Engineer: The target is a bacterial protein containing an Activator of Hsp90 ATPase homologue 1/2-like C-terminal domain, and the binder is a 67-residue minibinder.

Target sequence: MLTANSDNENTKFEIDWESHLIRLERGFDARPNQVFEAWTQPEHVARWWDPAGQTLAVCEIDLRPGGAFKFTPKGRSNMPFSGMYLEVAPPQRLTFEALGAIGRVFIDELEHGTRLLVEIQCRSTEHLEQFLLSGIDKGTSVTLDNLVHYMRIRSL

Starting binder: QEEMTEEEEEEELFEWLKGQFEAQKEELMDLIRSGDGDNEEKIERLARRLIRLLRVLIRMAIRRAAR

Predicted structure:
Amino acid sequence: MLTANSDNENTKFEIDWESHLIRLERGFDARPNQVFEAWTQPEHVARWWDPAGQTLAVCEIDLRPGGAFKFTPKGRSNMPFSGMYLEVAPPQRLTFEALGAIGRVFIDELEHGTRLLVEIQCRSTEHLEQFLLSGIDKGTSVTLDNLVHYMRIRSL
Amino acid sequence: QEEMTEEEEEEELFEWLKGQFEAQKEELMDLIRSGDGDNEEKIERLARRLIRLLRVLIRMAIRRAAR
């Protein structure tokens, strides 16, 4: 292969304490529209979202500005991750609100694949600390690894 | 879907953090049950994180009660 892949082998992780922002970056061999579909179609999200690698018990998506989503892990049905989409701009951008934070997904075309940038915008230093204590940084990194794996399987 | 109030967002965050606490507690118990001596540092780090998360949950509960 001309490159090992256009994917980064690891998720790059950064905390901007002044802006209360968590930033994650990952590369994919897949095309931007394929990455966008993996983030927005329930049959895909259900397969990669859970850090433990299990298929979600509930994966509901109303993909529009103001539309709700709800992801419920198998075996932890009392812990849904839910929120609302704010911007849906296929295949480049997806923005949503959950847990008082704003999630921003940027999907950029590369010569051989896609760059994904995920931002988690918290409202304060306290809110950012709460997210970090929850393990969301590790969980999101693992989840992006699951996504890369899922995308590779689909391409075969 | 309708816009959530600040109180409703705080309640959702509180419940989510409680769930993360329970998940991390179970991870800690699994590490202890494994009996693998290589896990001692992981156990200590996770225990310290759990204590800090519990303090966060207590502060949030106190703020909610004071309301």
């Amino acid at each position: 292969m001309l490159t090992a892949n256009s994917d980064n082998e690891n998720t790059k992780f950064e905390i901007d304490w002044e802006s209360h922002l968590i930033r994650l970056e990952r590369g994919f061999d897949a095309r931007p529209n394929q990455v966008f579909e993996a983030w927005t179609q329930p049959e895909h999200v259900a397969r990669w979202w859970d850090p433990a690698g299990q298929t979600l018990a509930v994966c509901e998506i109303d993909l529009r500005p103001g539309g709700a989503f709800k992801f419920t892990p198998k075996g932890r049905s009392n812990m849904p991750f839910s929120g609302m989409y704010l911007e849906v701009a296929p295949p480049q951008r997806l923005t949503f609100e959950a847990l008082g934070a704003i999630g921003r997904v940027f999907i950029d075309e590369l010569e051989h694949g896609t760059r994904l940038l995920v931002e988690i915008q918290c409202r304060s230093t306290e809110h950012l600390e709460q997210f970090l204590l929850s393990g969301i940084d590790k969980g999101t990194s693992v989840t992006l690894d699951n996504l890369v794996h899922y995308m590779r399987i689909r391409s075969l | 879907q309708e816009e959530m109030t600040e109180e409703e967002e705080e309640e959702e965050l509180f419940e989510w953090l409680k769930g993360q606490f329970e998940a991390q507690k179970e991870e800690l118990m699994d590490l202890i049950r494994s009996g693998d001596g290589d896990n001692e540092e992981k156990i200590e780090r996770l225990a310290r994180r759990l204590i800090r998360l519990l303090r966060v949950l207590i502060r949030m509960a106190i703020r909610r009660a004071a309301r």

What does the site look like?

Analyst: It centers on a largely helical stretch of the target from Glu126 to Lys138, flanked by loops carrying Arg76, Leu99 and Arg123. Both binder helices face it. All structures and outcomes here are computed, with each sequence change judged by how a prediction rates the interface, and nothing is measured.

Engineer: Each round is compared with the best design so far, the reference. What do Arg52Ile and Leu53Gln do in the binder's second helix?

Analyst: Together they are expected to reduce affinity. Both positions lie against the target's Leu133, and Gln53 adds a hydrogen bond to its backbone, as does the binder's Arg49. However, the binder's Gln24 loses its own bond to that backbone, and Val56 leaves the target's Gln130. The new bonds apparently do not make up for those losses, and the starting design remains the reference.

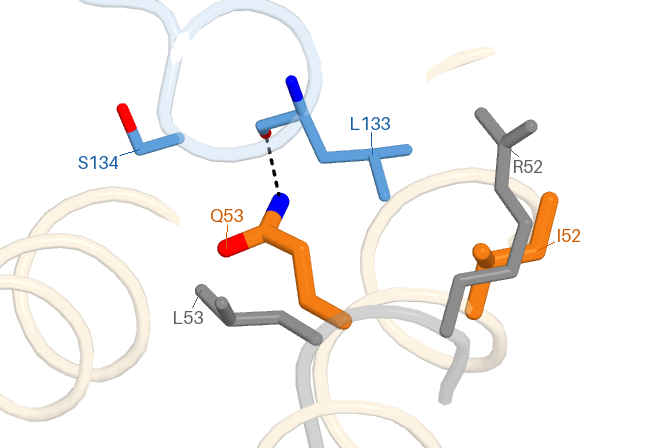
Leu53Gln and Arg52Ile beside the target's Leu133 and Ser134, with old side chains gray, new ones orange and target residues blue. Throughout, dashed lines are the polar contacts of just the one model drawn; the text counts only contacts that most of the models share.

Engineer: What about Gln20Lys and Ala23Leu in the first helix?

Analyst: This pair is expected to enhance affinity. Lys20 rests against the target's Ser134, as the glutamine does. Ala23 only grazes the target's Arg76, whereas the longer leucine packs against it, plausibly along the nonpolar part of the arginine. That added packing may explain the gain, though neither swap is tested alone. Both enter the reference.

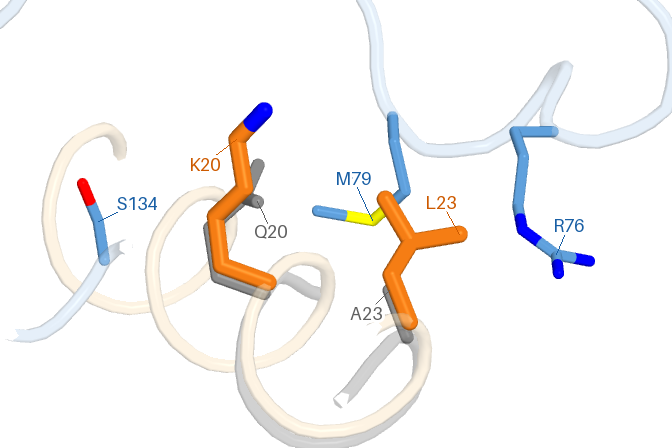
Gln20Lys and Ala23Leu with the target's Arg76, Met79 and Ser134.

Engineer: And Arg49Ala with Arg59Gln?

Analyst: They are predicted to be very harmful. The binder's Arg49 lies against the target's Leu133, which alanine is too short to reach. Gln59 also gives up the arginine's faint contact with the target's Glu126. Losing cover on Leu133 seems the likelier cost, although removing two positive charges could matter too.

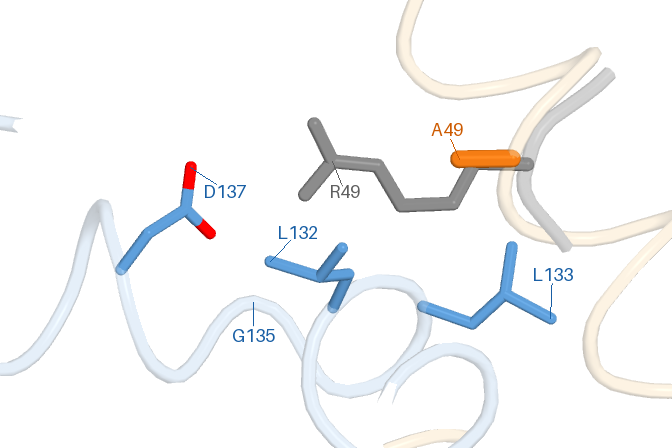
Arg49Ala near the target's Leu132, Leu133, Gly135 and Asp137.

Engineer: How do Gln24Ile and Arg52Asn fare?

Analyst: Affinity is expected to fall sharply. The binder's Gln24 hydrogen-bonds to the backbone of the target's Leu133 and Ser134. Isoleucine has no polar group to offer and merely brushes them. Since Asn52 still contacts Leu133, the missing bonds are the more apparent explanation.

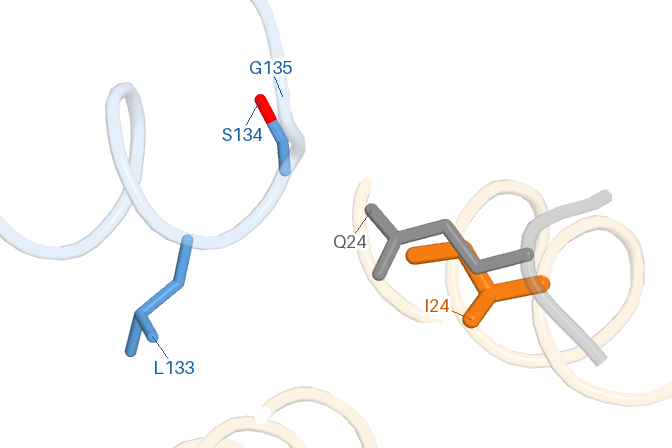
Gln24Ile beside the target's Leu133, Ser134 and Gly135.

Engineer: What happens with Glu27Lys and Leu53Val?

Analyst: The prediction is that they are strongly harmful. The binder's Glu27 forms a salt bridge with the target's Lys138, and a lysine replaces that attraction with a like charge and no lasting contact. The smaller Val53 still meets the target's Leu133, but Gln24 loses its bond to that residue's backbone. New contacts elsewhere, including the binder's Glu12 against the target's Leu99, evidently fail to compensate.

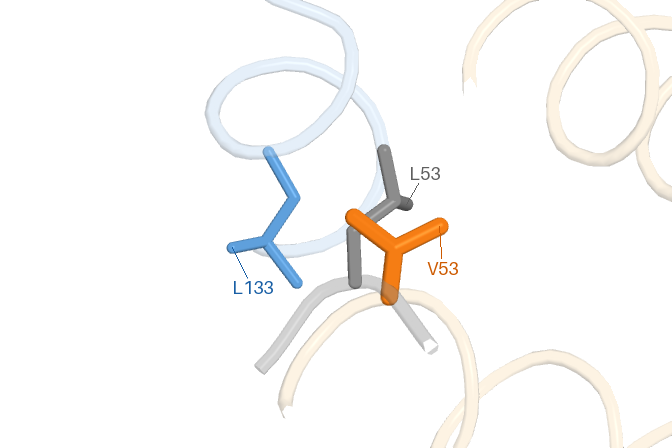
Leu53Val next to the target's Leu133.

Engineer: What do Trp16Met and Gln24Tyr bring?

Analyst: A large expected reduction in affinity. The binder's Trp16 spans the target's Leu99 and Ser134, while the slimmer methionine keeps only Ser134. Tyr24 still bonds to the target's backbone, but at Ser134 and Gly135 instead of Leu133 and Ser134. The binder's Arg49 and Leu53 both come off Leu133, so the bulky tyrosine may be displacing the second helix, despite a new salt bridge from Arg59 to the target's Glu126.

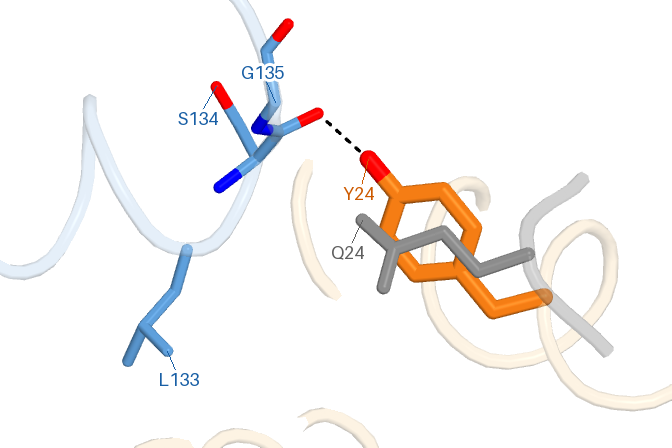
Gln24Tyr with the target's Leu133, Ser134 and Gly135.

Engineer: And Leu13Ile with Trp16Arg?

Analyst: These are predicted to be severely harmful. The variant has no reliable placement on the target, so its contacts cannot be read. In the reference, Leu13 lightly touches the target's Leu99, His127, Gln130 and Phe131, and Trp16 covers Leu99 and Ser134. Putting a charge on this largely nonpolar patch is a plausible cause.

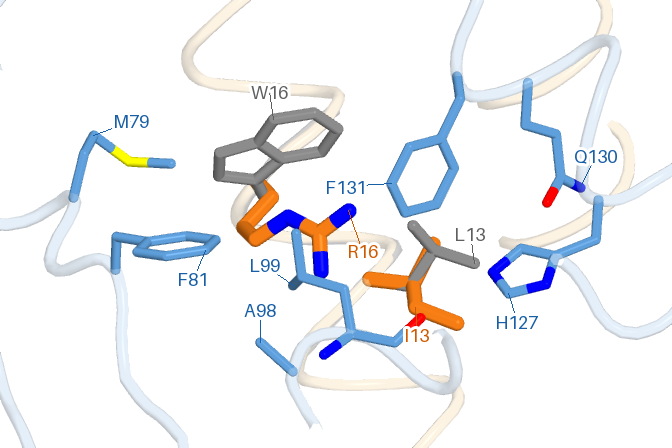
Trp16Arg and Leu13Ile laid onto the earlier design's pose, near the target's Met79, Phe81, Leu99 and Phe131.

Engineer: What if Leu13Ile comes with Glu9Ser instead?

Analyst: That combination is predicted to be harmless, with no real gain. Ser9 sheds both the glutamate's salt bridge to the target's Arg123 and its unfavorable closeness to the target's Glu97, changes that may cancel. Ile13 settles against the target's Leu99 and Gln130. Its tolerance here points to Trp16Arg as the main problem in the previous round. The reference is unchanged.

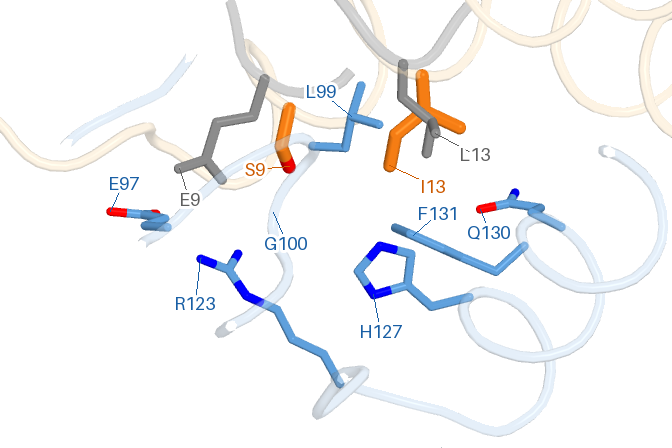
Leu13Ile and Glu9Ser with the target's Glu97, Leu99, Arg123 and Gln130.

Engineer: Glu27Asp and Arg49Lys both preserve charge. What is their effect?

Analyst: They are expected to reduce affinity. Aspartate is one carbon shorter than glutamate, and the salt bridge to the target's Lys138 disappears. Lys49 keeps the arginine's packing on the target's Leu133. This suggests that position 27 needs reach as well as charge, though the lysine may share the cost.

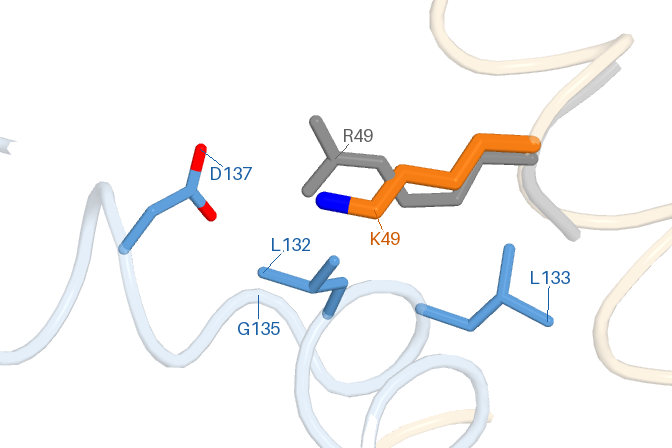
Arg49Lys near the target's Leu132, Leu133, Gly135 and Asp137.

Engineer: How about Glu26Tyr and Val56Ile?

Analyst: The pair is predicted to be harmful. Tyr26 loses the glutamate's slight contact with the target's Arg76. Ile56 extends the valine's packing from the target's Gln130 to Glu129 and Leu133, and the binder's Arg52 gains a salt bridge to Glu129. Meanwhile, Arg49 trades its packing on Leu133 for a bond to the backbone of the target's Leu132. With gains and losses mixed, the contacts do not clearly explain the decline.

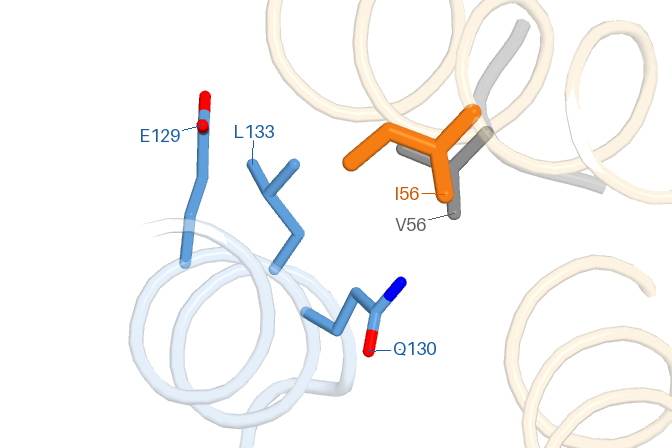
Val56Ile against the target's Glu129, Gln130 and Leu133.

Engineer: And Glu27Asp paired with Arg63Tyr?

Analyst: Expected affinity drops steeply. No dependable pose emerges. In the reference, Glu27 pairs with the target's Lys138 and Arg63 with the target's Glu126, at opposite ends of the site's helical stretch. Shortening one side chain and neutralizing the other probably removes both salt bridges.

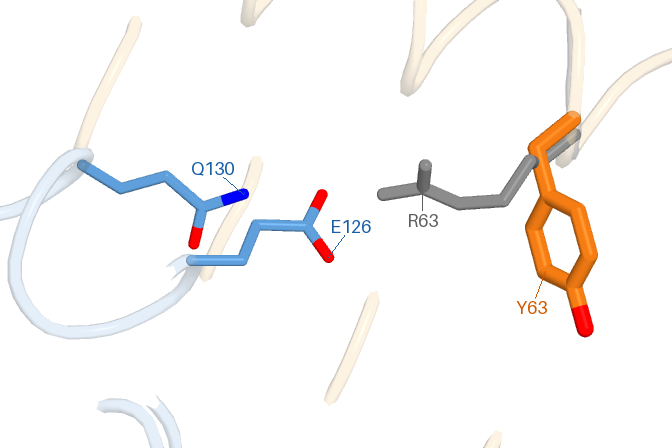
Arg63Tyr laid onto the earlier design's pose, near the target's Glu126 and Gln130.

Engineer: What comes of Glu12Met and Trp16Pro?

Analyst: They are predicted to be highly harmful. Again the binder finds no convincing position. Glu12 only skims the target's Ser82 and Leu99 in the reference, so suspicion falls on the proline. It removes the ring covering Leu99 and Ser134, and it lacks the backbone hydrogen needed in the middle of a helix.

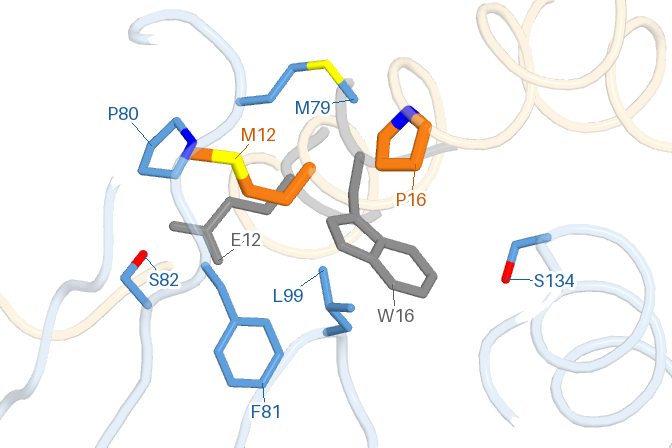
Trp16Pro and Glu12Met laid onto the earlier design's pose, near the target's Phe81, Ser82, Leu99 and Ser134.

Engineer: What about Glu9Ile and Met29Ala?

Analyst: These swaps are predicted to be helpful. Ile9 gives up the salt bridge to the target's Arg123, escapes the like charge of Glu97 and packs on Gly100, whose lack of a side chain leaves room. The binder's Leu13, Trp16 and Gln1 gain packing on the target's Leu99, Phe131 and Met84, respectively, while Val56 leaves Gln130. Position 29 has no stable target contact either way, so better seating of the first helix is the likelier explanation, though unproven. Both swaps join the reference.

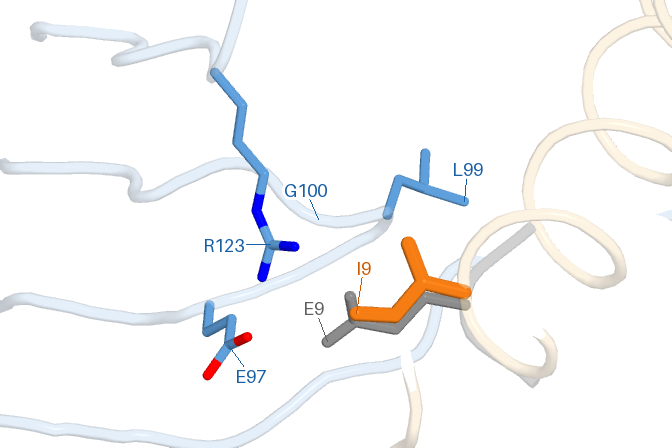
Glu9Ile among the target's Glu97, Leu99, Gly100 and Arg123.

Engineer: And Glu3Pro with Asp30Ser?

Analyst: They are predicted to be harmless, leaving things about level. Neither position holds a target contact before or after. This proline sits in the binder's opening loop, where it has no helix to interrupt. Neither swap is kept.

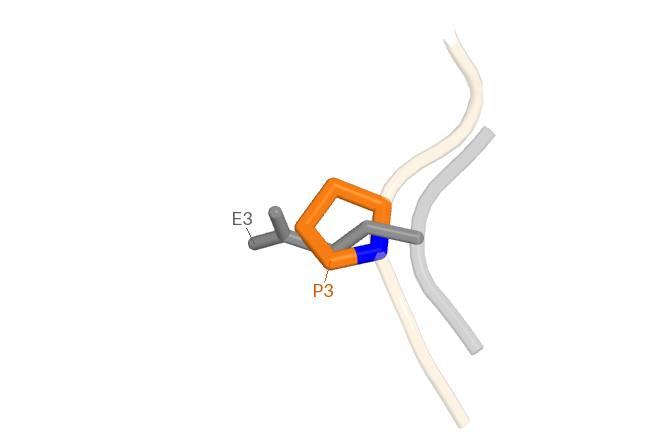
Glu3Pro, with no target residue close enough to be drawn.

Engineer: What do Gln1Ser and Lys42Glu do?

Analyst: Expected affinity hardly moves. Gln1 packs on the target's Met84, whereas serine just brushes Met84 and Gly66, suggesting that this terminal contact is worth little. Position 42, in the second helix, engages the target with neither charge. The reference stands.

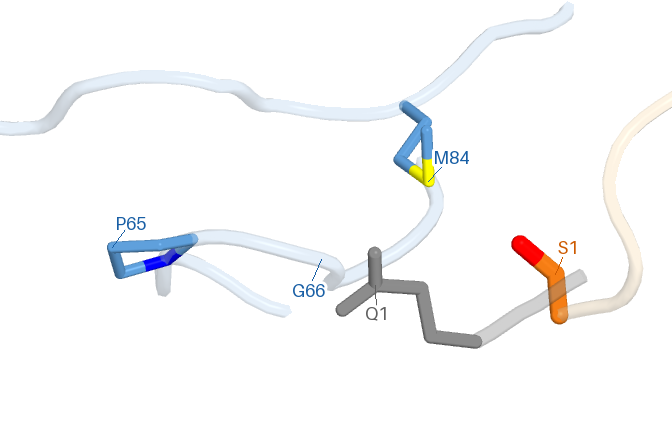
Gln1Ser near the target's Pro65, Gly66 and Met84.

Engineer: How do Ser34Ala and Ala47Ser compare?

Analyst: They too are predicted to be harmless, without improving on the reference. Both helical positions stay out of steady contact with the target. Elsewhere, Gln1 slips off the target's Met84 and Leu13 off Leu99, so those contacts appear dispensable here.

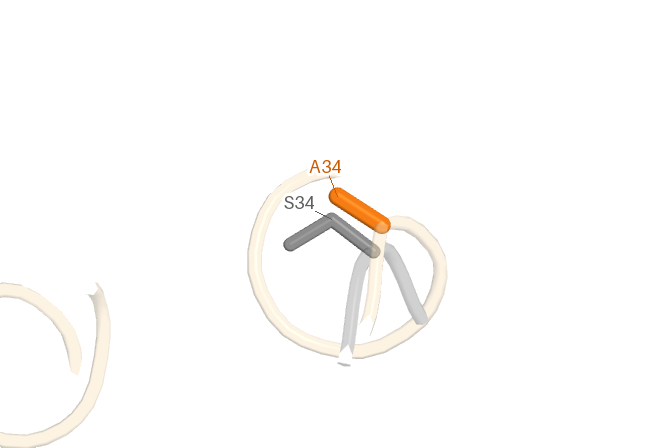
Ser34Ala, with no target residue near enough to be drawn.

Engineer: What about Leu17Glu and Gln24Asn?

Analyst: They are expected to reduce affinity greatly. The complex has no trustworthy pose. Leu17 normally lies against the target's Gln130, and glutamate would bring a charge into that packed spot. Asparagine keeps Gln24's amide but may be too short to reach the backbone of the target's Leu133 and Ser134. Either swap could be responsible.

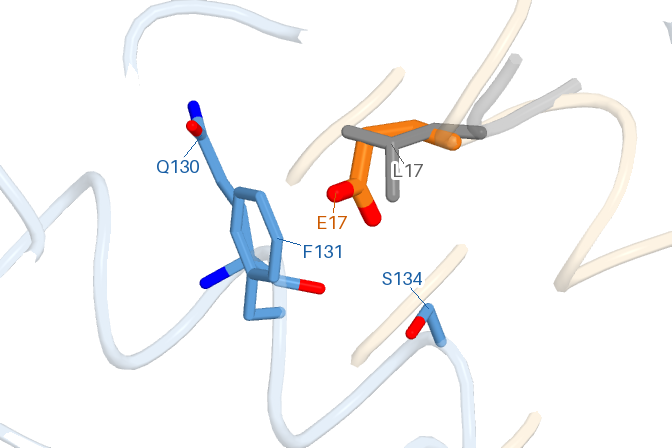
Leu17Glu laid onto the earlier design's pose, near the target's Gln130, Phe131 and Ser134.

Engineer: And Ile9Gln with Leu53Phe?

Analyst: Overall they are predicted to be harmless, with affinity about unchanged. Gln9 loses the packing on the target's Gly100, and Leu13, Trp16 and Arg49 each lose a contact. In exchange, Phe53 covers the target's Ser134 as well as Leu133. The binder's Val56 and Met60 reach Leu133 and Gln130, respectively, and its Glu10 pairs with the target's Arg123. These shifts may offset each other, and the reference stays.

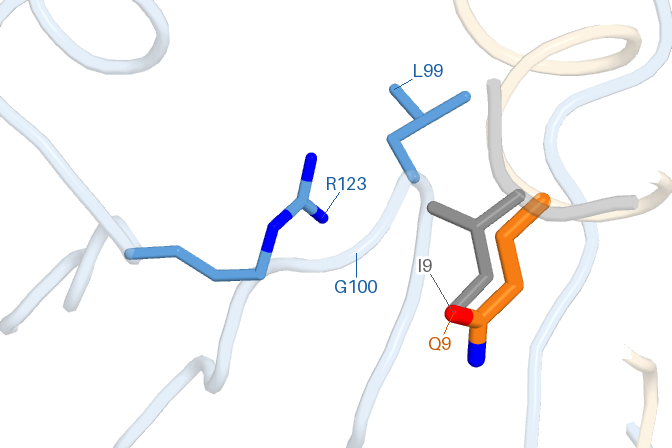
Ile9Gln near the target's Leu99, Gly100 and Arg123.

Engineer: Which design comes out best?

Analyst: The one carrying Glu9Ile, Gln20Lys, Ala23Leu and Met29Ala. It is expected to enhance affinity greatly over the start, and its modelled interface is confident.

Final binder: QEEMTEEEIEEELFEWLKGKFELQKEELADLIRSGDGDNEEKIERLARRLIRLLRVLIRMAIRRAAR

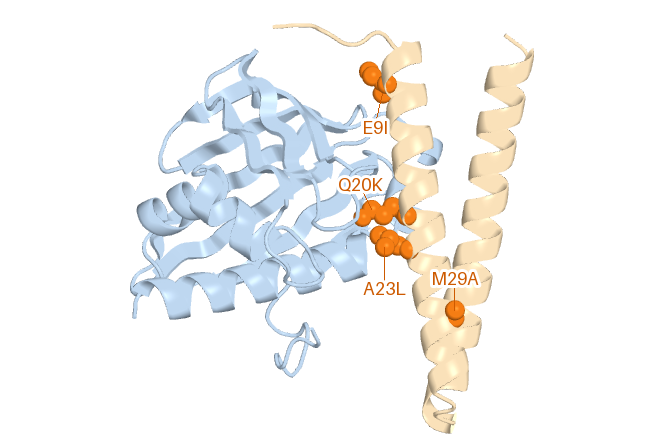
The final complex, with the target pale blue, the binder pale orange and the side chains that differ from the start as orange spheres.

Engineer: So what does this target want from a binder?

Analyst: The predictions favor a first helix that lays nonpolar side chains along the site: Ile9 on the target's Gly100, leucine or isoleucine at 13 by Leu99, Trp16 across Leu99, Phe131 and Ser134, and Leu17 on Gln130. Lys20 and Leu23 extend that surface toward the target's Met79 and Arg76. Position 24 favors glutamine, bonding to the backbone of the target's Leu133 and Ser134.

In the second helix, they favor a long side chain at 49, arginine at 52 and a large nonpolar residue at 53, all around the target's Leu133. Salt bridges ring the final interface, with the binder's Glu27 and Arg63 pairing with the target's Lys138 and Glu126, and its Glu6, Glu26 and Arg49 with Arg123, Arg76 and Asp137.

Because swaps come in pairs, individual blame remains an inference. Still, the predictions argue against replacing Trp16 or Gln24, shortening or reversing the charge of Glu27, adding charge at 17, neutralizing Arg63, or shrinking the side chains that cover the target's Leu133.